The target is the 3-hydroxyacyl-[acyl-carrier-protein] dehydratase FabZ of Zymomonas mobilis subsp. mobilis.

Target sequence: MTETTEKVESIGPLDVKRVMAALPHRFPMLLVDRVETLIPGEKIVAIKAVTINEPFFTGHFPGNPIMPGVLIVEALAQAAGVLAIESLGLTGTGKLVYFMAINETKFRIPVEPGILLRLEVEFLQKRAKICKFKARALIEDKVAAETEFTAMIADPAN

Starting minibinder: GYTKEQMQAIIAYAHQIRTRAAVGQLSEKEFREYIERLRKLGLEPYILRFLRYAFDVAKARHQ

Co-folded model of the target and the binder:
């Protein structure tokens, strides 16, 4: 008699050191502060604490600090990277997530300092080495940005 | 926002920053070529300055 256990358990929360183990990015380009929830093969909920001292507020915009939309997309891509690397058990192996395409990007409300930006990313499909993700960034319960990614998992030599 | 073309260029550059710069494999010449492409696509000067700052920090980490 054998017990069959195929279930997807949350492995969160994960601190920034675990994020740094999954991603090569560092200051000032590491844009994920921690992971609240990660369900392997399914989804990640991560956090970027947006502070007034972020380097990208220099000049964007004088007297009106707003996080650049392209960096919101970068933060979402990094959260997707953590999801993929952790879901496939690839932390520490040198495998990387190469983002090939981005679609359906919308920016809905500005992201200002003083908030926790919630980065929600879900797998849409995985076939061989190609992964698709749906992603959105939220301020509390309101969607600030959303997009979709197509990515490939490969060795860094390629 | 950004046109589709601008967003693709950003994805390509973010990929280079994420992988090659972080591991010391993006040259100053290659970085300047990417920045010039982004400038011609109309990306904001403040974003370009941040990207230069991020590249300089990554470069210093590997020296």
């Amino acid at each position: 008699m054998t017990e069959t256990t195929e279930k997807v358990e949350s492995i969160g929360p994960l601190d920034v050191k675990r994020v740094m183990a999954a991603l090569p990015h560092r200051f000032p380009m590491l844009l994920v502060d921690r992971v609240e929830t990660l369900i392997p093969g399914e989804k990640i909920v991560a956090i970027k604490a947006v502070t007034i001292n972020e380097p990208f507020f220099t000049g964007h915009f004088p007297g009106n600090p707003i996080m650049p939309g392209v960096l919101i997309v970068e933060a979402l891509a990094q959260a997707a990277g953590v999801l993929a690397i952790e879901s496939l058990g690839l932390t520490g192996t040198g495998k990387l997530v190469y983002f090939m395409a981005i679609n359906e990007t919308k920016f809905r409300i500005p992201v200002e300092p003083g908030i926790l930006l919630r980065l929600e990313v879900e797998f849409l499909q995985k076939r061989a080495k190609i992964c698709k993700f749906k992603a959105r960034a939220l301020i509390e319960d309101k969607v600030a940005a959303e997009t979709e990614f197509t990515a490939m998992i490969a060795d860094p030599a390629n | 926002g950004y046109t589709k073309e601008q967003m693709q260029a950003i994805i390509a550059y973010a990929h280079q920053i994420r992988t090659r710069a972080a591991v010391g494999q993006l040259s100053e010449k290659e970085f300047r070529e990417y920045i010039e492409r982004l400038r011609k696509l109309g990306l904001e000067p403040y974003i370009l300055r941040f990207l230069r700052y991020a590249f300089d920090v990554a470069k210093a980490r590997h020296q």

All structures and binding changes described here are computational predictions, not laboratory measurements.

The first mutant, p.Ala12Leu/p.Ala14Val, replaces two helix 1 alanines that make no steady contact with FabZ. Judged against the starting design, its predicted hold is far firmer, and it becomes the current lead. Leu12 lies against target Phe99, Met100, Ala101 and Ile102, while Val14 meets target Val70. Added hydrophobic burial probably helps, though neither swap is tested alone.

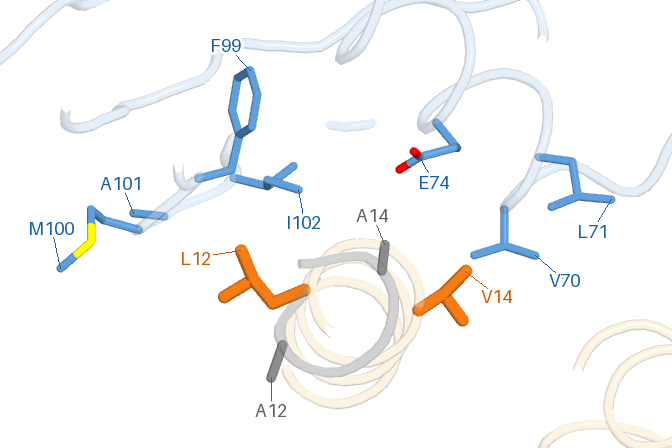
Swaps p.Ala12Leu/p.Ala14Val near target Val70, Phe99 and Ile102, with old side chains gray, new ones orange and target residues blue. Each close-up shows one of several predicted models, with close polar atoms joined by dashes; some don't hold up in repeat predictions, and the text doesn't count them.

In p.Arg18Lys/p.Arg61Tyr, the outgoing Arg18 forms a salt bridge with target Glu74, and Arg61, in helix 3, touches target Arg26 and hydrogen-bonds to the Phe27 backbone. For this mutant, predicted affinity declines. Both replacements keep those interactions, but binder Gln8, His15 and Thr19 each lose a contact, so the cost may be indirect.

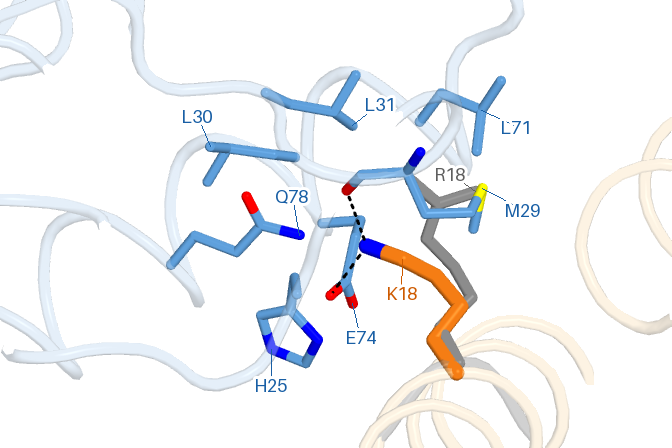
Swap p.Arg18Lys near target Met29 and Glu74.

Consider p.Val14Phe/p.Val23Arg, which replaces one valine resting on target Val70 and another on target Pro24 and Leu96. It tends to worsen modelled binding. Phe14 additionally reaches target Leu71 and Glu74, while Arg23 shifts to target Gly94 and Pro156. Binder His15 loses its hydrogen bond to target Glu74; crowding there, or the vacated nonpolar patch, may be responsible.

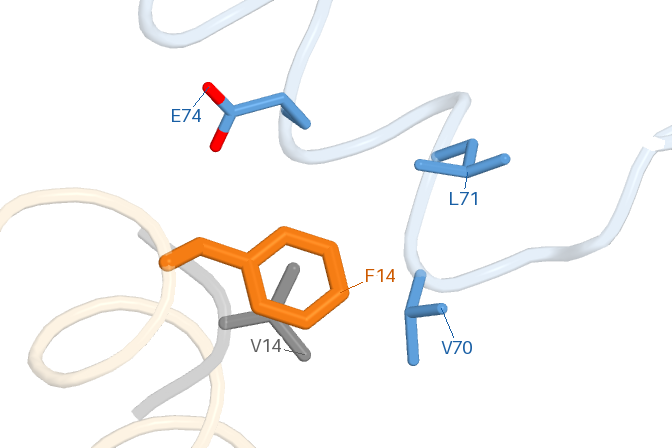
Swap p.Val14Phe near target Val70, Leu71 and Glu74.

Mutant p.Leu12Phe/p.Arg61Phe alters the leucine spanning target Phe99 to Ile102 and the arginine bonded to target Phe27. With these swaps built in, FabZ is predicted to find the binder a far looser partner. Phe12 only grazes target Phe99, suggesting that a rigid ring fits poorly, and Phe61 stays against target Arg26 without the backbone hydrogen bond.

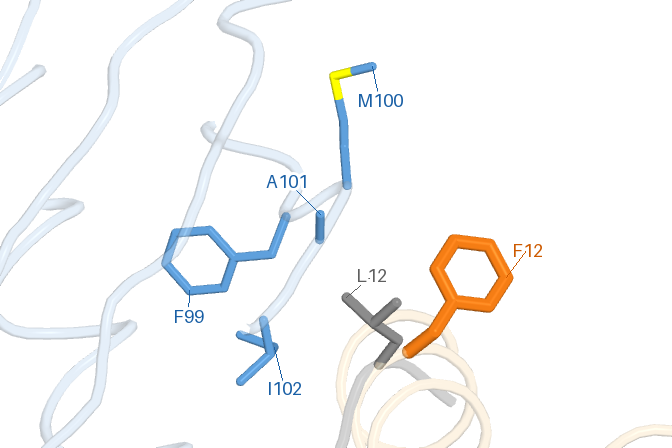
Swap p.Leu12Phe beside target Phe99 to Ile102.

Swap p.Ala21Met enlarges a helix 1 alanine that touches target Met29. Against the current lead, the computed hold is looser. Met21 hardly engages that residue, and binder Gln8 and Thr19 lose hydrogen bonds, so the longer side chain may disturb how the helix sits.

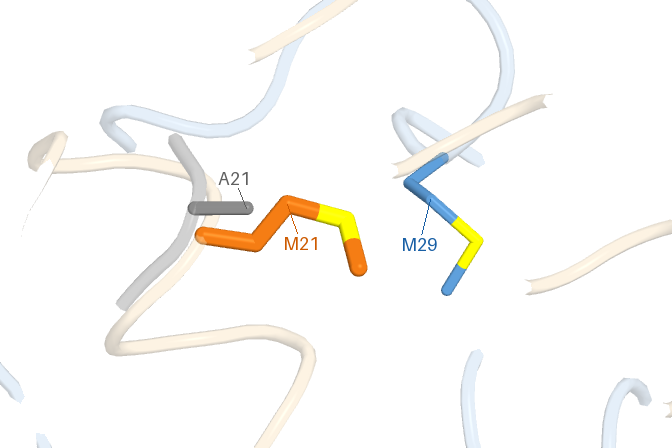
Swap p.Ala21Met beside target Met29.

Mutant p.Ala22Gly/p.Arg61Phe removes a methyl group lying on target Pro24 and His25, along with the arginine at target Arg26 and Phe27. Its predicted affinity declines sharply. Gly22 merely brushes target Pro24, as Phe61 does target Phe27. Lost packing, the missing hydrogen bond and glycine's low helix propensity could all contribute.

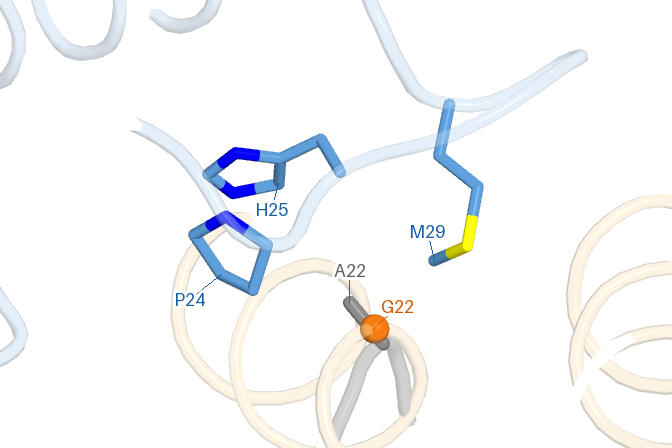
Swap p.Ala22Gly near target Pro24, His25 and Met29.

Take p.Met7Leu/p.Tyr46Gln, where the methionine contacts target Phe107 and the helix 3 tyrosine lies on target Gly59 and His60, hydrogen-bonding to the latter. The pair tends to improve predicted binding and is carried forward. Leu7 adds target Thr105, while Gln46 keeps both loop contacts without the hydrogen bond. Leucine may fit more snugly, but the two effects cannot be separated.

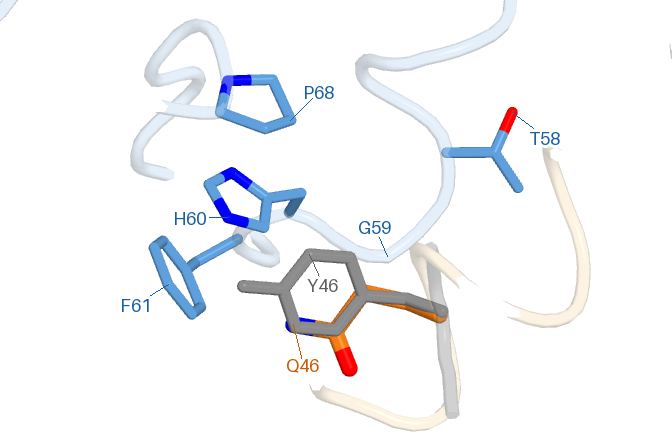
Swap p.Tyr46Gln near target Gly59 and His60.

Swap p.Arg18Leu removes the arginine that pairs with target Glu74, touches target Leu31 and bonds to the target's Met29 backbone. If it is introduced, FabZ is expected to find a tighter partner, and this mutant becomes the current lead. Leu18 contacts target Met29 and Glu74 without either polar link. Those links may not have repaid the cost of stripping water from arginine.

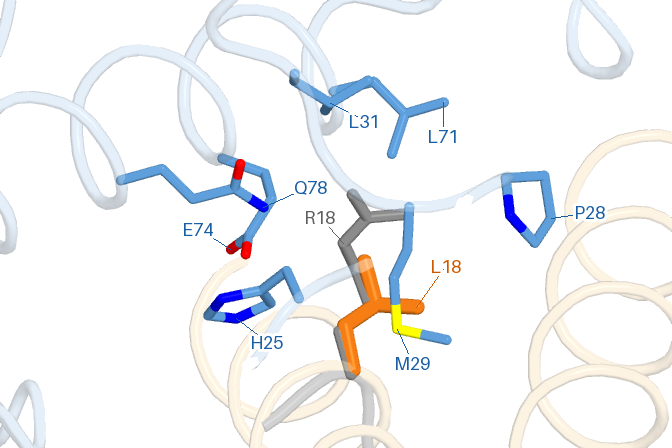
Swap p.Arg18Leu near target Met29, Leu31 and Glu74.

In p.Ile10Val/p.Tyr53Phe, the isoleucine only skims target Val70, whereas the tyrosine rests on target Phe27, Pro28 and Pro55. Relative to the current lead, the modelled hold is neither firmer nor looser, and the swaps are not kept. Contacts are unchanged, suggesting that the deleted methyl and hydroxyl groups contribute little.

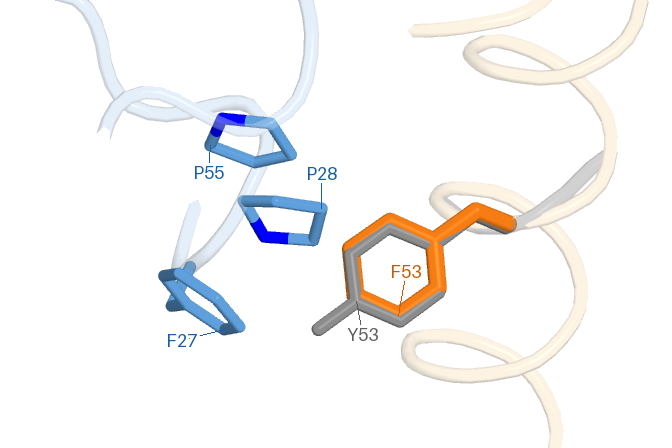
Swap p.Tyr53Phe near target Phe27, Pro28 and Pro55.

Mutant p.Gln25Met/p.Ile47Met changes a loop glutamine that touches target Pro156 and bonds to the Ala157 backbone, plus a helix 3 isoleucine on target His60 and Pro68. Computed affinity holds steady, so the current lead stands. Met25 moves to target Asn158 and Met47 meets target Pro68 and Leu71, perhaps an even exchange of contacts.

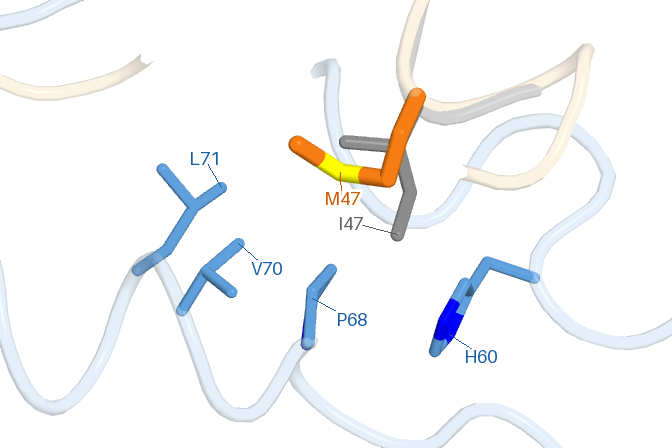
Swap p.Ile47Met near target His60, Pro68 and Leu71.

Consider p.Leu7Glu/p.Ile11Leu, affecting the leucine on target Thr105 and Phe107 and the isoleucine on target Val73, Ile102 and Thr105. It tends to leave predicted binding alone and is not retained. Glu7 scarcely reaches its neighbours on FabZ, but Leu11 adds target Val70, which may compensate.

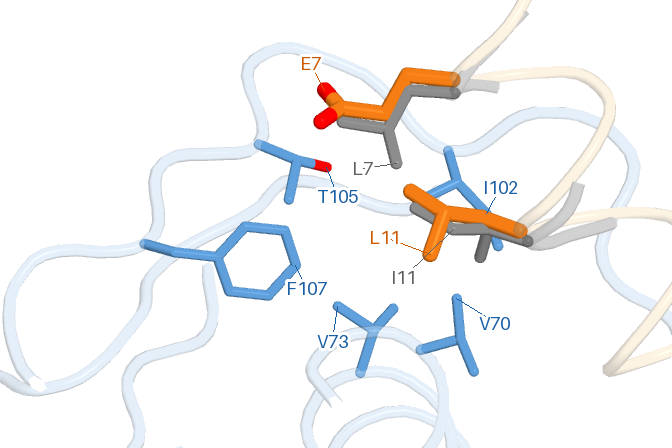
Swaps p.Leu7Glu/p.Ile11Leu near target Val70, Ile102, Thr105 and Phe107.

Swap p.Arg61Met replaces only the arginine that lies on target Arg26 and bonds to target Phe27. With it in place, FabZ is predicted to find an unchanged partner, and the current lead stays. Met61 keeps the packing but not the hydrogen bond, which therefore seems dispensable. The earlier losses involving this position may reflect the aromatic replacements or their companion swaps.

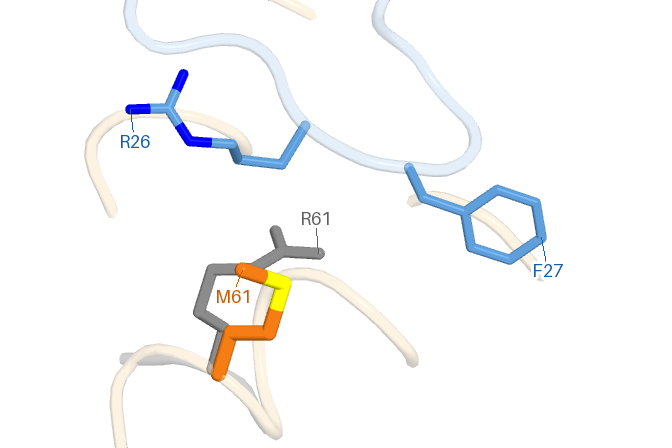
Swap p.Arg61Met beside target Arg26 and Phe27.

Mutant p.Ala22Ile/p.Gln25Val replaces the alanine on target Pro24 and His25 and the glutamine on target Pro156 and Ala157. Judged against the current lead, its predicted hold is looser. Ile22 adds target Arg26 and Met29, while Val25 touches only target Ala157, with no hydrogen bond. Crowding at position 22 or the reduced loop contact could explain this.

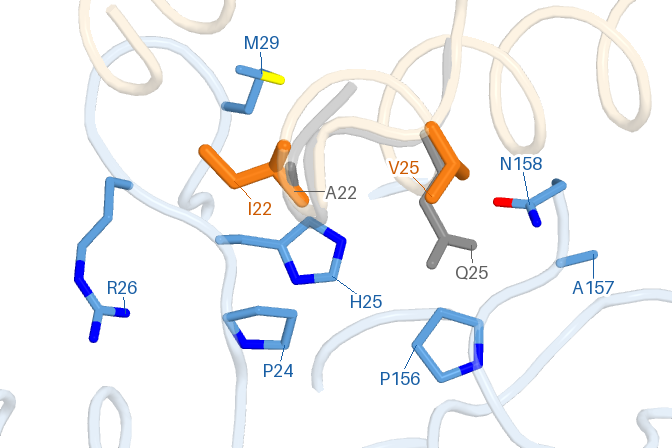
Swaps p.Ala22Ile/p.Gln25Val near target Pro24, His25, Pro156 and Ala157.

Swap p.Ile47Leu moves the branch point of the side chain touching target His60 and Pro68. For this mutant, modelled affinity holds steady, and isoleucine is kept. Leu47 retains only target Pro68, a loss possibly offset by new contacts from binder Ile11 and Gln46.

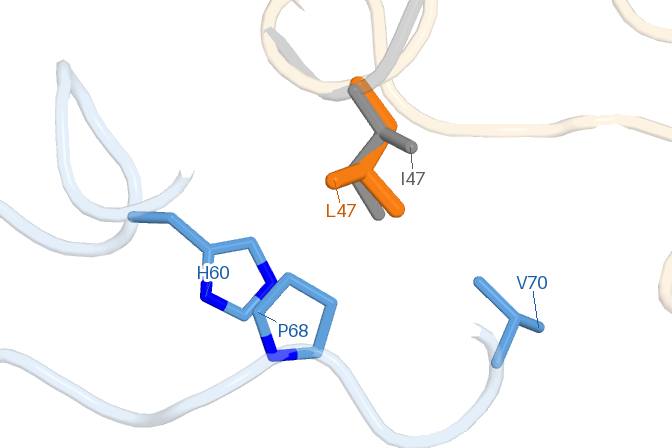
Swap p.Ile47Leu near target His60, Pro68 and Val70.

Take p.Gln46Thr/p.Arg61Glu, which replaces the glutamine on target Gly59 and His60 and the arginine on target Arg26 and Phe27. It tends to leave computed binding as it is and is not adopted. Thr46 preserves the loop contacts, while Glu61 has no steady partner, again suggesting that position 61 supplies little.

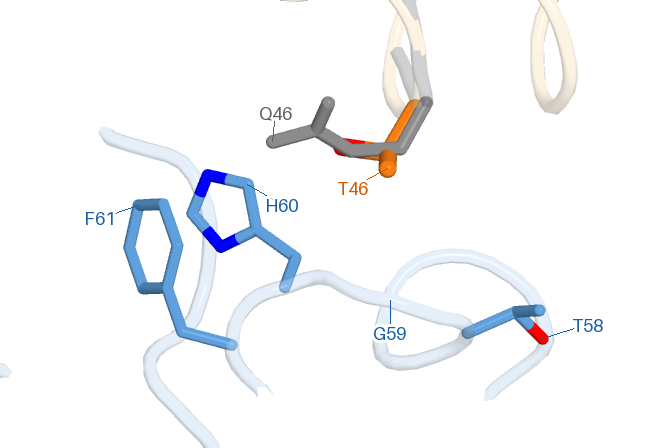
Swap p.Gln46Thr beside target Thr58 to Phe61.

In p.Gln8Asn/p.Ile11Leu, the glutamine hydrogen-bonds to target Asn103 and the Ile102 backbone, and the isoleucine sits on target Val73, Ile102 and Thr105. If both swaps are made, FabZ is expected to find an equivalent partner, leaving the current lead in place. The shorter Asn8 keeps only the bond to target Asn103, while Leu11 again adds target Val70, perhaps balancing the loss.

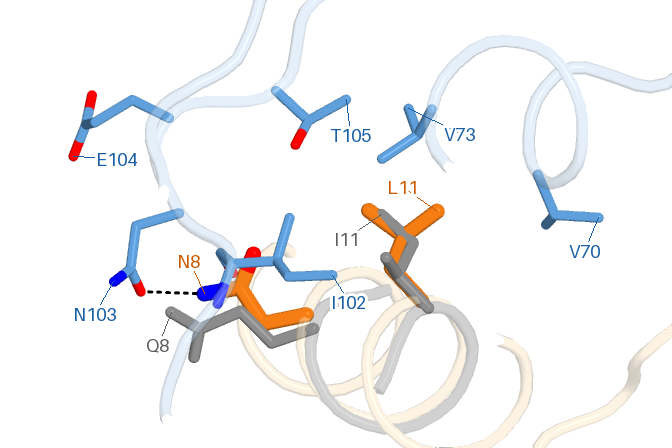
Swaps p.Gln8Asn/p.Ile11Leu near target Val70, Ile102 and Asn103.

The best design overall carries p.Met7Leu/p.Ala12Leu/p.Ala14Val/p.Arg18Leu/p.Tyr46Gln and is predicted to bind far better than the start, with a confidently modelled interface.

Final sequence: GYTKEQLQAIILYVHQILTRAAVGQLSEKEFREYIERLRKLGLEPQILRFLRYAFDVAKARHQ

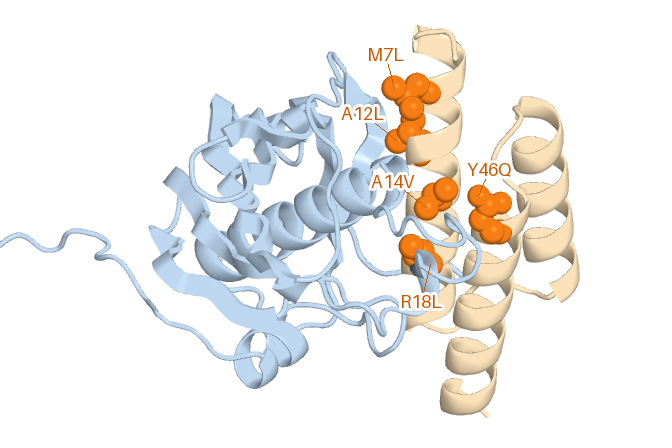
The final complex, with FabZ pale blue, the binder pale orange and side chains that differ from the start as orange spheres.

The predictions favor medium-sized aliphatic side chains along binder helix 1: Leu12 on target Phe99 and Ile102, Leu18 in preference to arginine by target Met29 and Glu74, and isoleucine or leucine at position 11. Leu7, Val14 and Gln46 each arrive in a favorable pair, so their individual worth is uncertain. In helix 3, Phe50, which is never varied, and an aromatic residue at position 53 cover target Pro28 and Pro55. Binder Gln8, His15 and Gln25 supply hydrogen bonds, and positions 46, 47 and 61 accept several side chains.

The predictions also favor keeping alanine at binder positions 21 and 22, and they count against methionine at 21. On the weaker evidence of paired swaps, they disfavor glycine or isoleucine at 22, aromatic rings at 12, 14 or 61, lysine at 18, arginine at 23 and valine at 25.